A histidine on one helix of the target, with an aspartate about a turn away and another just beyond it, marked the site offered to this nanobody. The target was a CARD domain-containing protein from Fundulus heteroclitus, possibly just one domain of it. All structures and binding outcomes here were predicted by computation, and none was measured.

Target sequence: ITRVSADEQLREHRTKIIDGISEPVLKSLLDKLLEIEVLSDAEREEIEKEKTRGDKARVLVDMVRRKGNDASSDMIHLLTELDPFFSEHLGLM

Starting nanobody: QVQLVETGGGLVQPGGSLRLSCTASGFTLSSHLMTWYRQAPGKQRELVAVIYSRGGHTNYTDSVRGRFTISRDNTKNMVYLQMNSLKPEDTAVYYCNVKFQNSWGQGTQVTVSS

The predicted pose of the binder on its target:
């Protein structure tokens, strides 16, 4: 049973992800999203132009969310691999 | 409603092979992230393999890397797990999953025993 789409989950948890994601997890997440082709090189560069971890995370979450449910599902899965305690806290499982 | 049905399990000797299948009802599997999990008695369910939404990219847990292959056939609306060189420690109920479902189906039992 699927109750909430992945892009809607990113919207619902947006602030918590932005505030809570650590710098090392963010860097690893960006690398993996590039590897699986959810992000392009240009999009990675746009995110990296932001000055703070929080602003980078904000651009990332919004960029992936706007790409739709499949991209958002990939991101959520990768986040659960990289930081399972954070993901469990958010209820992303 | 979305339901996923796993088939293809069975009893096999160590070193043998099985191919598991995952079929969705009421739902098209193409382009979605799909996963296989397994659960042995008394243990937590663990991720086995993932196929991502794009480019055919996959990943595996270390204990199955090189032995198991996840694949997708969009023409048949199916996801597969080819399991080669099976070991007794692979004995478990295997589940496929899409997105973040709150419920799990019955799964398919894989038993590797001499």
């Amino acid at each position: 049973i699927t109750r909430v789409s992945a892009d809607e989950q990113l919207r619902e948890h947006r602030t918590k992800i932005i505030d809570g994601i650590s710098e090392p997890v963010l860097k690893s997440l960006l690398d993996k999203l590039l590897e699986i082709e959810v992000l392009s090189d240009a999009e990675r560069e746009e995110i990296e132009k932001e000055k703070t971890r929080g602003d980078k995370a904000r651009v990332l979450v919004d960029m992936v969310r706007r790409k739709g449910n499949d991209a958002s599902s990939d991101m959520i899965h990768l986040l659960t691999e990289l930081d399972p305690f954070f993901s469990e806290h958010l209820g992303l499982m | 409603q979305v339901q996923l049905v796993e088939t293809g399990g069975g009893l096999v000797q160590p070193g043998g092979s099985l191919r598991l299948s995952c079929t969705a009802s009421g739902f098209t599997l193409s382009s979605h992230l799909m996963t296989w999990y397994r659960q042995a008695p008394g243990k937590q369910r663990e991720l086995v393999a993932v196929i991502y939404s794009r480019g055919g990219h996959t990943n595996y847990t270390d204990s199955v890397r090189g032995r198991f292959t996840i694949s997708r056939d969009n023409t048949k609306n199916m996801v597969y797990l080819q399991m080669n060189s099976l070991k007794p420690e692979d004995t478990a109920v295997y589940y496929c999953n899409v997105k973040f479902q709150n419920s799990w189906g019955q799964g398919t039992q894989v038993t590797v025993s001499s």

Numbering runs sequentially along each chain, without an antibody scheme. In the starting model, the binder's L33, L47, V50 and Y52 gathered around that histidine, target H77. Binder H32 and S53 hydrogen-bonded to the target's D70 and D74 respectively, H57 reached target I36 and E37, and F100 lay against target Q9 and I76. Each trial mutated the best design so far and was compared with it.

Trial 1 changed T to V at position 35 and Y to L at position 52, and computed binding fell sharply. In CDR1, T35 had only brushed target H77, whereas Y52 in CDR2 had rested on target I36, D74, H77 and L78. The variant could not be placed reliably. Losing the broad aromatic ring seemed the likelier cause, though the mutations were not separated.

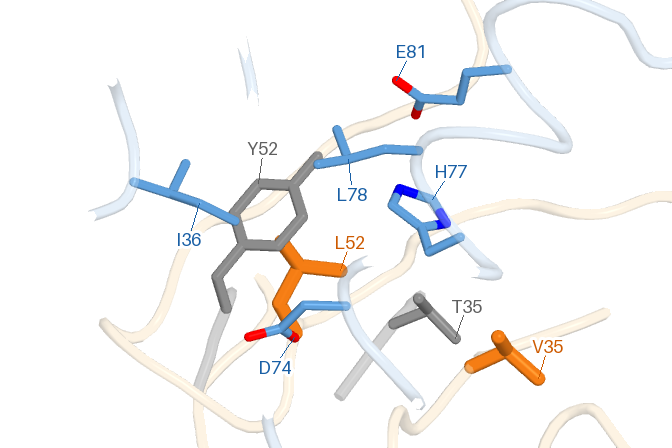
Y52L and T35V near target I36, D74, H77 and L78, with old side chains gray, new ones orange and target residues blue. Only one of the repeated predictions is pictured each time, with dashes for its possible hydrogen bonds; the discussion ignores those that don't recur across predictions.

Trial 2 paired S to T at position 31 with R to S at position 54, giving a much weaker expected binder. S31 in CDR1 had grazed target D70, and R54 in CDR2 had sat near the like charge of target K67. Removing that repulsion might have helped, but no dependable pose emerged, and the old contacts did not explain why.

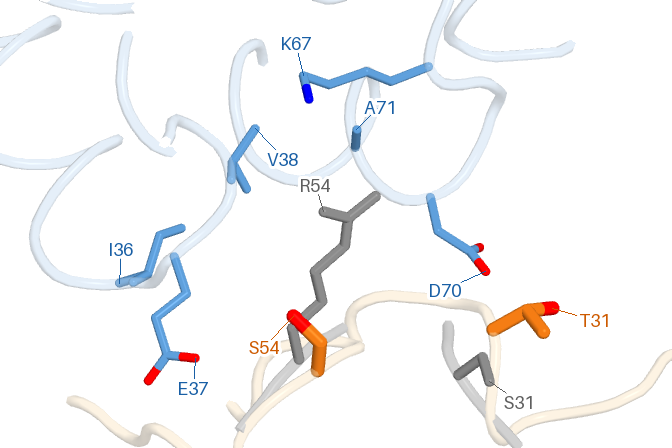
R54S and S31T, overlaid on the earlier pose, near target K67 and D70.

In trial 3, S to F at position 53 and K to S at position 99 sent computed binding far down. S53 had nestled against target D70 and hydrogen-bonded to D74 through both backbone and side chain, while K99 in CDR3 had scarcely met target S73. The variant's placement was uncertain. A bulky ring with no hydroxyl plausibly suited this acidic spot poorly.

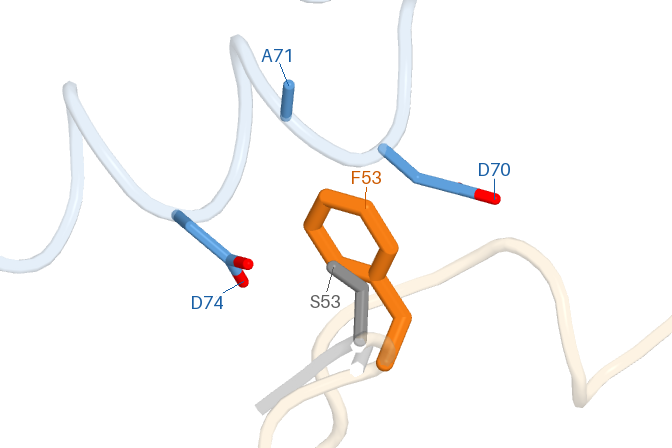
S53F, overlaid on the earlier pose, beside target D70, A71 and D74.

Trial 4 made R to Y at position 54 and F to I at position 100, and the expected binder was far weaker. The charge near target K67 was gone, as was the CDR3 ring that had covered target Q9 and I76. With no trustworthy pose, the loss could not be assigned to either.

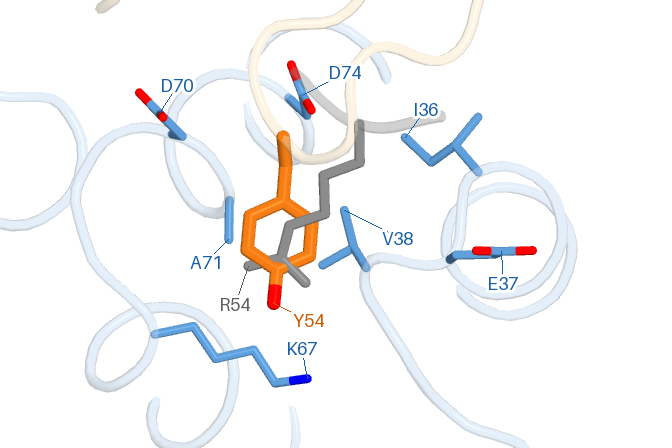
R54Y near target E37, K67 and D74.

Trial 5 combined R to D at position 54 with H to R at position 57, and computed binding dropped steeply. H57 in CDR2 had leaned on target I36 and hydrogen-bonded to E37. The new charges looked complementary to target K67 and E37, yet no convincing complex formed. An aspartate may have been unwelcome on this largely acidic surface.

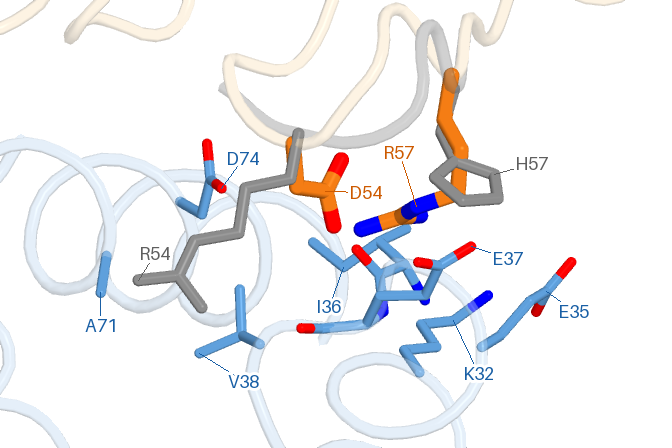
R54D and H57R, overlaid on the earlier pose, near target I36, E37 and D74.

With Y to N at position 52 and F to R at position 100, trial 6 was expected to be a much weaker binder. Both aromatic rings, one over target I36 and L78 and the other on target I76, gave way to polar groups. The pose became unreliable, perhaps through lost hydrophobic packing.

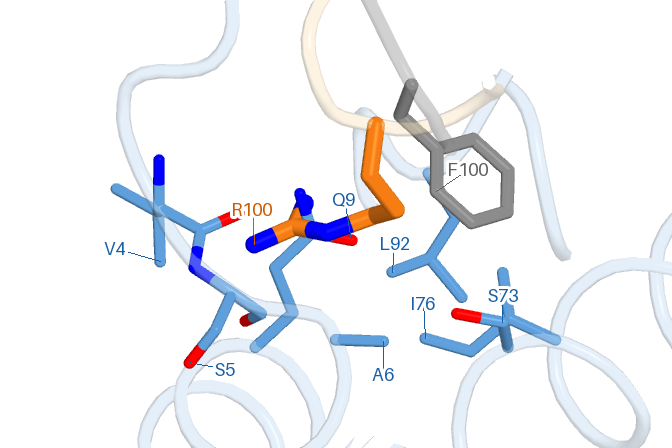
F100R, overlaid on the earlier pose, near target Q9, S73 and I76.

Trial 7 changed S to G at position 31 and F to H at position 100, and computed binding went up. Glycine skimmed target D70 much as serine had. H100 left target Q9 and I76 for light contact with R3, N69 and S73, polar neighbours that might suit an imidazole. Such faint contacts hardly explained the gain, and neither mutation could claim it alone. Both were kept.

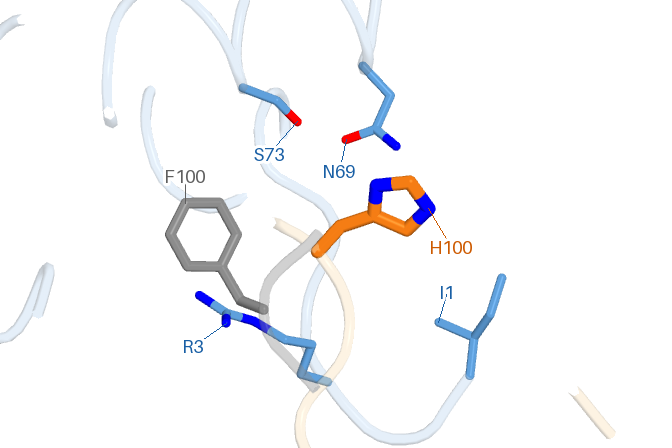
F100H, with the old binder overlaid on the new pose, near target R3, N69 and S73.

Trial 8 tried H to Y at position 57 with K to P at position 99, and computed binding stayed about level. Tyrosine lay against target E35 and I36 but gave up the histidine's hydrogen bonds to the E35 backbone and to E37. Proline touched target S73, as lysine now did. Opposing effects could have cancelled, and the pair was not adopted.

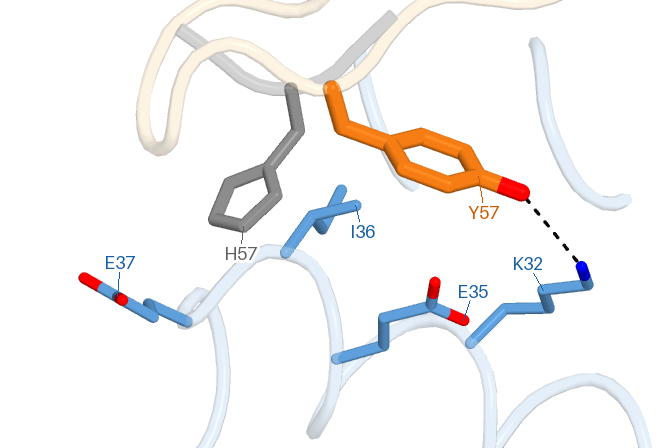
H57Y beside target E35, I36 and E37.

In trial 9, Y to W at position 52 alone made a far weaker expected binder. Tyrosine had fitted among target I36, D74, H77 and L78, but tryptophan yielded no credible pose. Since the smaller leucine and asparagine had also appeared in variants that lost the pose, the site probably favored tyrosine's particular shape.

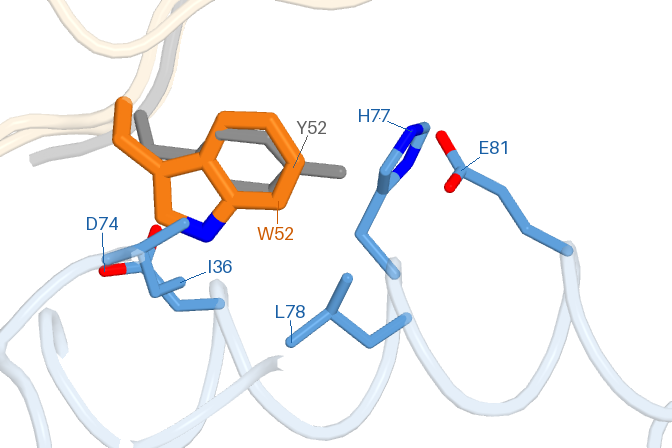
Y52W, overlaid on the earlier pose, among target I36, D74, H77 and L78.

Trial 10 introduced L to V at position 29 and H to K at position 32, and computed binding rose. Neither residue at position 29 made lasting contact with the target. At position 32 in CDR1, a hydrogen bond to target D70 became a salt bridge. That charge pairing was the more visible explanation, though valine may have influenced the loop. Both were carried forward.

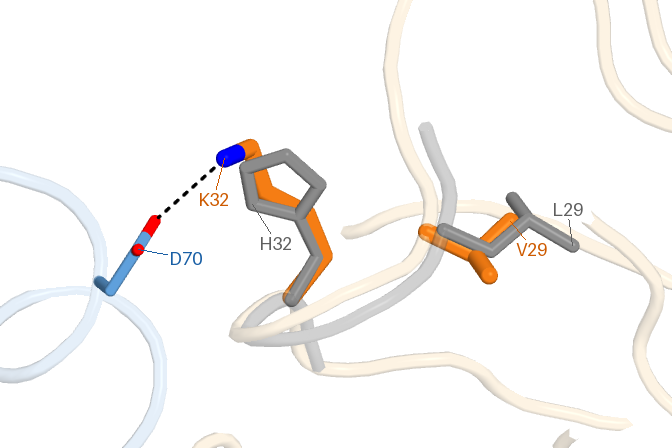
H32K and L29V, shown with target D70.

Trial 11 made V to I at position 50 and K to D at position 99, with little change in computed binding. Isoleucine in CDR2 still met target H77. Aspartate exchanged lysine's packing on target S73 and H77 for hydrogen bonds to N69 and S73, while binder H100 gained packing and a hydrogen bond with H77. Repulsion between the new aspartate and target D70 may have offset these gains. Neither mutation was kept.

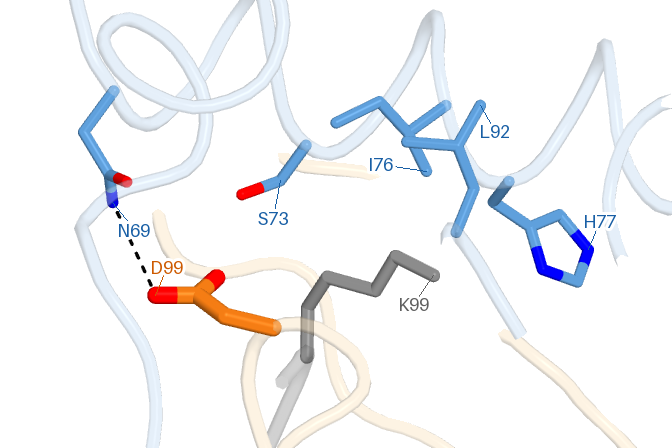
K99D near target N69, S73 and H77.

Trial 12 returned to K to P at position 99, now by itself, and the result was expected to be a stronger binder. Proline kept the contact with target S73 and lost that with H77, so the benefit may have come from stiffening CDR3. It joined the best design so far. In hindsight, Y57 might have masked its effect in trial 8, although the background differed.

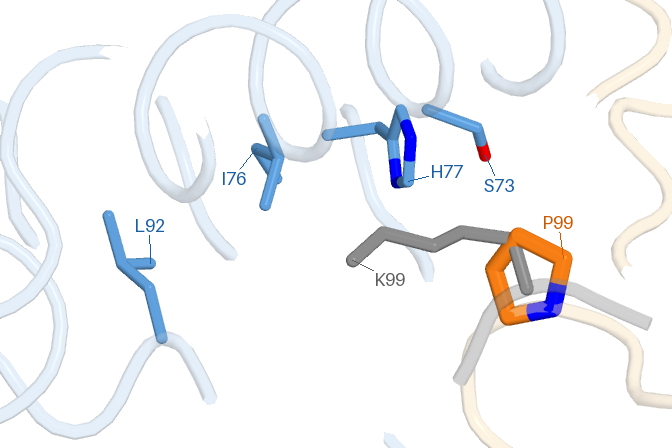
K99P near target S73, I76 and H77.

In trial 13, K to L at position 32 lowered computed binding. The salt bridge with target D70 dwindled to a glancing touch. Leucine had no charge to offer the carboxylate, and this lone mutation supported the reading that lysine had contributed in trial 10.

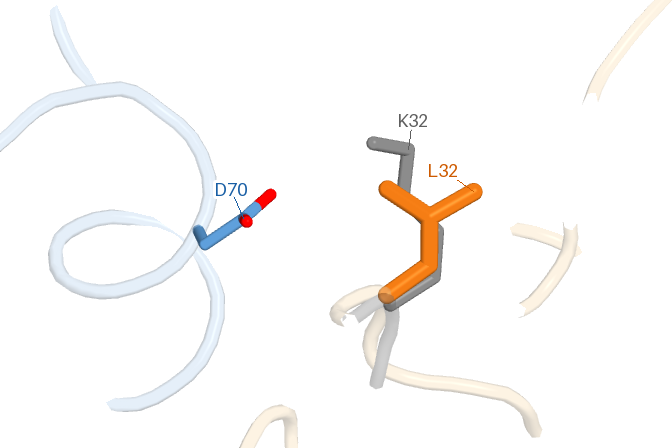
K32L beside target D70.

Trial 14 changed H to E at position 57, and computed binding went down a long way. Glutamate still rested on target I36, but it lost the hydrogen bonds to the E35 backbone and E37, and it brought a negative charge close to E35. Neutral tyrosine had shed the same bonds with no net loss in trial 8, so repulsion probably added to the damage.

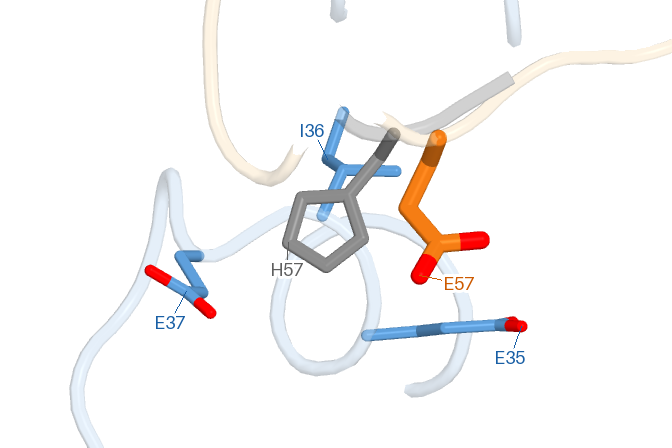
H57E beside target E35, I36 and E37.

Trial 15 paired G to V at position 31 with N to Y at position 102, producing a much weaker expected binder. Valine pressed on target D70, and in CDR3 the asparagine's contact with target I1 gave way to a tyrosine just reaching R3. Binder H100 left target A6 for I76 and hydrogen bonds with Q9 and the L92 backbone. Either this rearrangement or a greasy group beside D70 could have been costly.

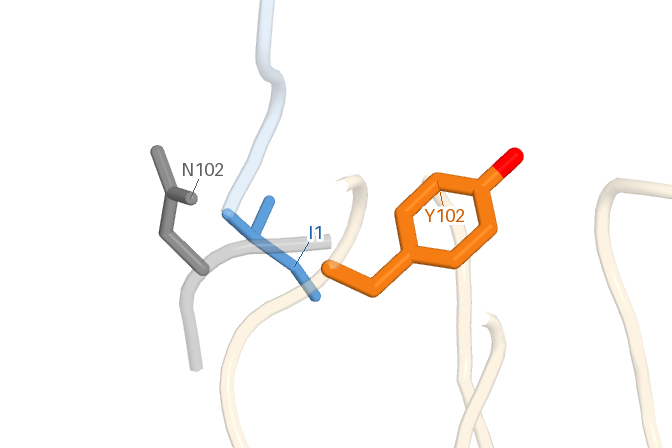
N102Y, with the old binder overlaid on the new pose, near target I1.

In trial 16, G to R at position 31 and L to F at position 33 cut computed binding heavily. Arginine only grazed target D70 and formed no salt bridge. L33 in CDR1 had spanned target S73, D74 and H77, but phenylalanine missed D74, and the binder's framework residue L47 came away from H77. The larger ring may have propped the surfaces apart.

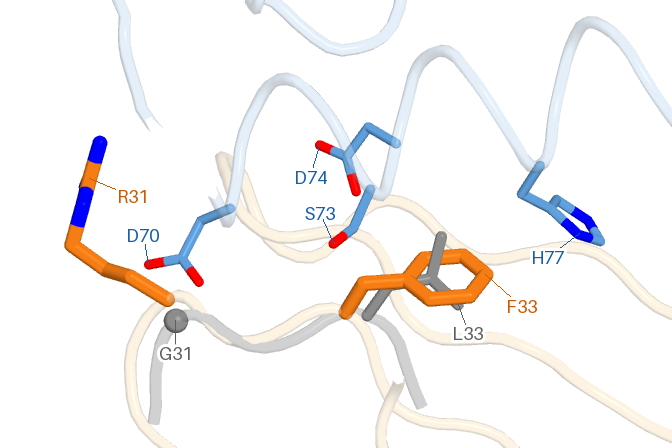
L33F and G31R near target D70, S73, D74 and H77.

Trial 17 made S to K at position 53 and R to K at position 54, and a weaker binder was expected. The nanobody took a different pose, in which K53 formed a salt bridge with target E81 in place of serine's contacts with D70 and D74. K54 lost the hold that arginine by then had on target E37. The new ion pair apparently did not repay these losses.

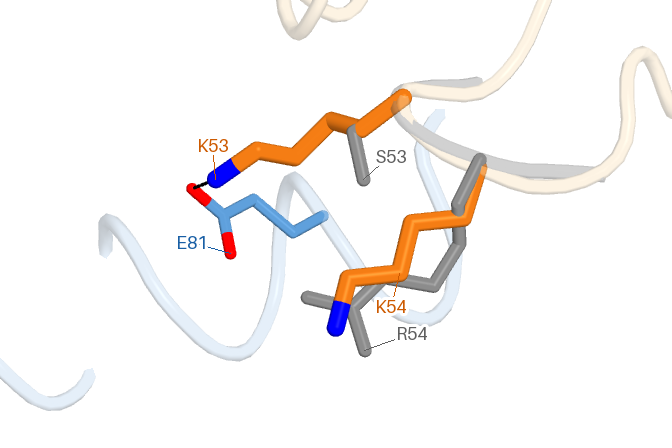
S53K and R54K, with the old binder overlaid on the new pose, shown with target E81.

With S to A at position 53 and H to P at position 100, computed binding plunged in trial 18. Alanine kept the backbone hydrogen bond to target D74 but had no hydroxyl to add. H100 had come to lie on target S5 and A6, hydrogen-bonding to the backbone of V4 and A6, whereas proline touched only R3. The binder's K32 also lost its salt bridge. New contacts from binder L47 and R54 seemed unable to make up for the missing polar links.

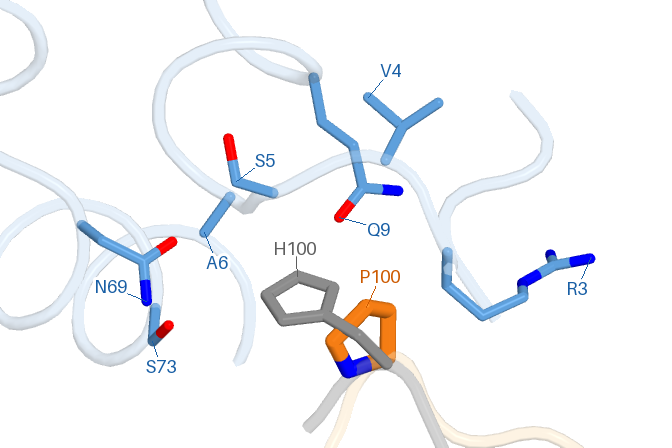
H100P near target R3, V4, S5 and A6.

Trial 19 combined L to F at position 33 with R to K at position 54, and the variant was expected to be far weaker. Phenylalanine retained only target H77, binder L47 again lost that residue, and lysine merely brushed target I36, E37 and D74. The echo of trial 16 suggested crowding at position 33, although F33 was never tried alone.

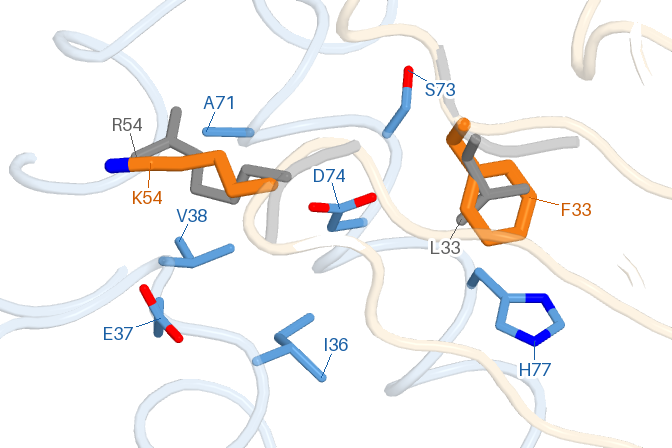
L33F and R54K near target E37, S73, D74 and H77.

The best design overall came from trial 12 and carried V29, G31, K32, P99 and H100. Its interface was modelled with confidence, and it was expected to be a much stronger binder than the starting nanobody.

Final nanobody: QVQLVETGGGLVQPGGSLRLSCTASGFTVSGKLMTWYRQAPGKQRELVAVIYSRGGHTNYTDSVRGRFTISRDNTKNMVYLQMNSLKPEDTAVYYCNVPHQNSWGQGTQVTVSS

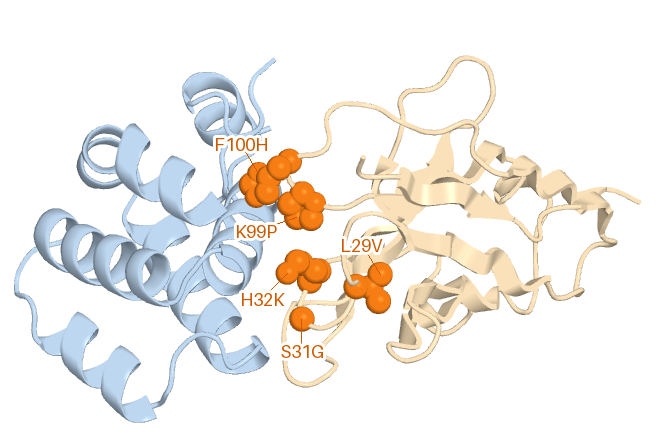
The final complex, with the target pale blue, the binder pale orange and side chains that differ from the start as orange spheres.

The predictions favored a close hydrophobic fit around target H77, supplied by binder L33, L47, V50 and especially Y52, which also covered target I36 and L78. The acidic residues called for polar partners: a positive lysine at position 32 for target D70, a small serine at 53 for D74, and histidine at 57 for the E35 backbone and E37. Arginine at 54 also lay on E37, and every variant replacing it fared worse, though always with a second mutation. In CDR3, the models favored proline at 99 against target S73 and, less separably, histidine at 100 along the target's N-terminal loop. They argued against tryptophan at 52, leucine at 32 and a negative charge at 57, and, on the evidence of paired mutations only, against extra bulk at positions 31, 33 and 53.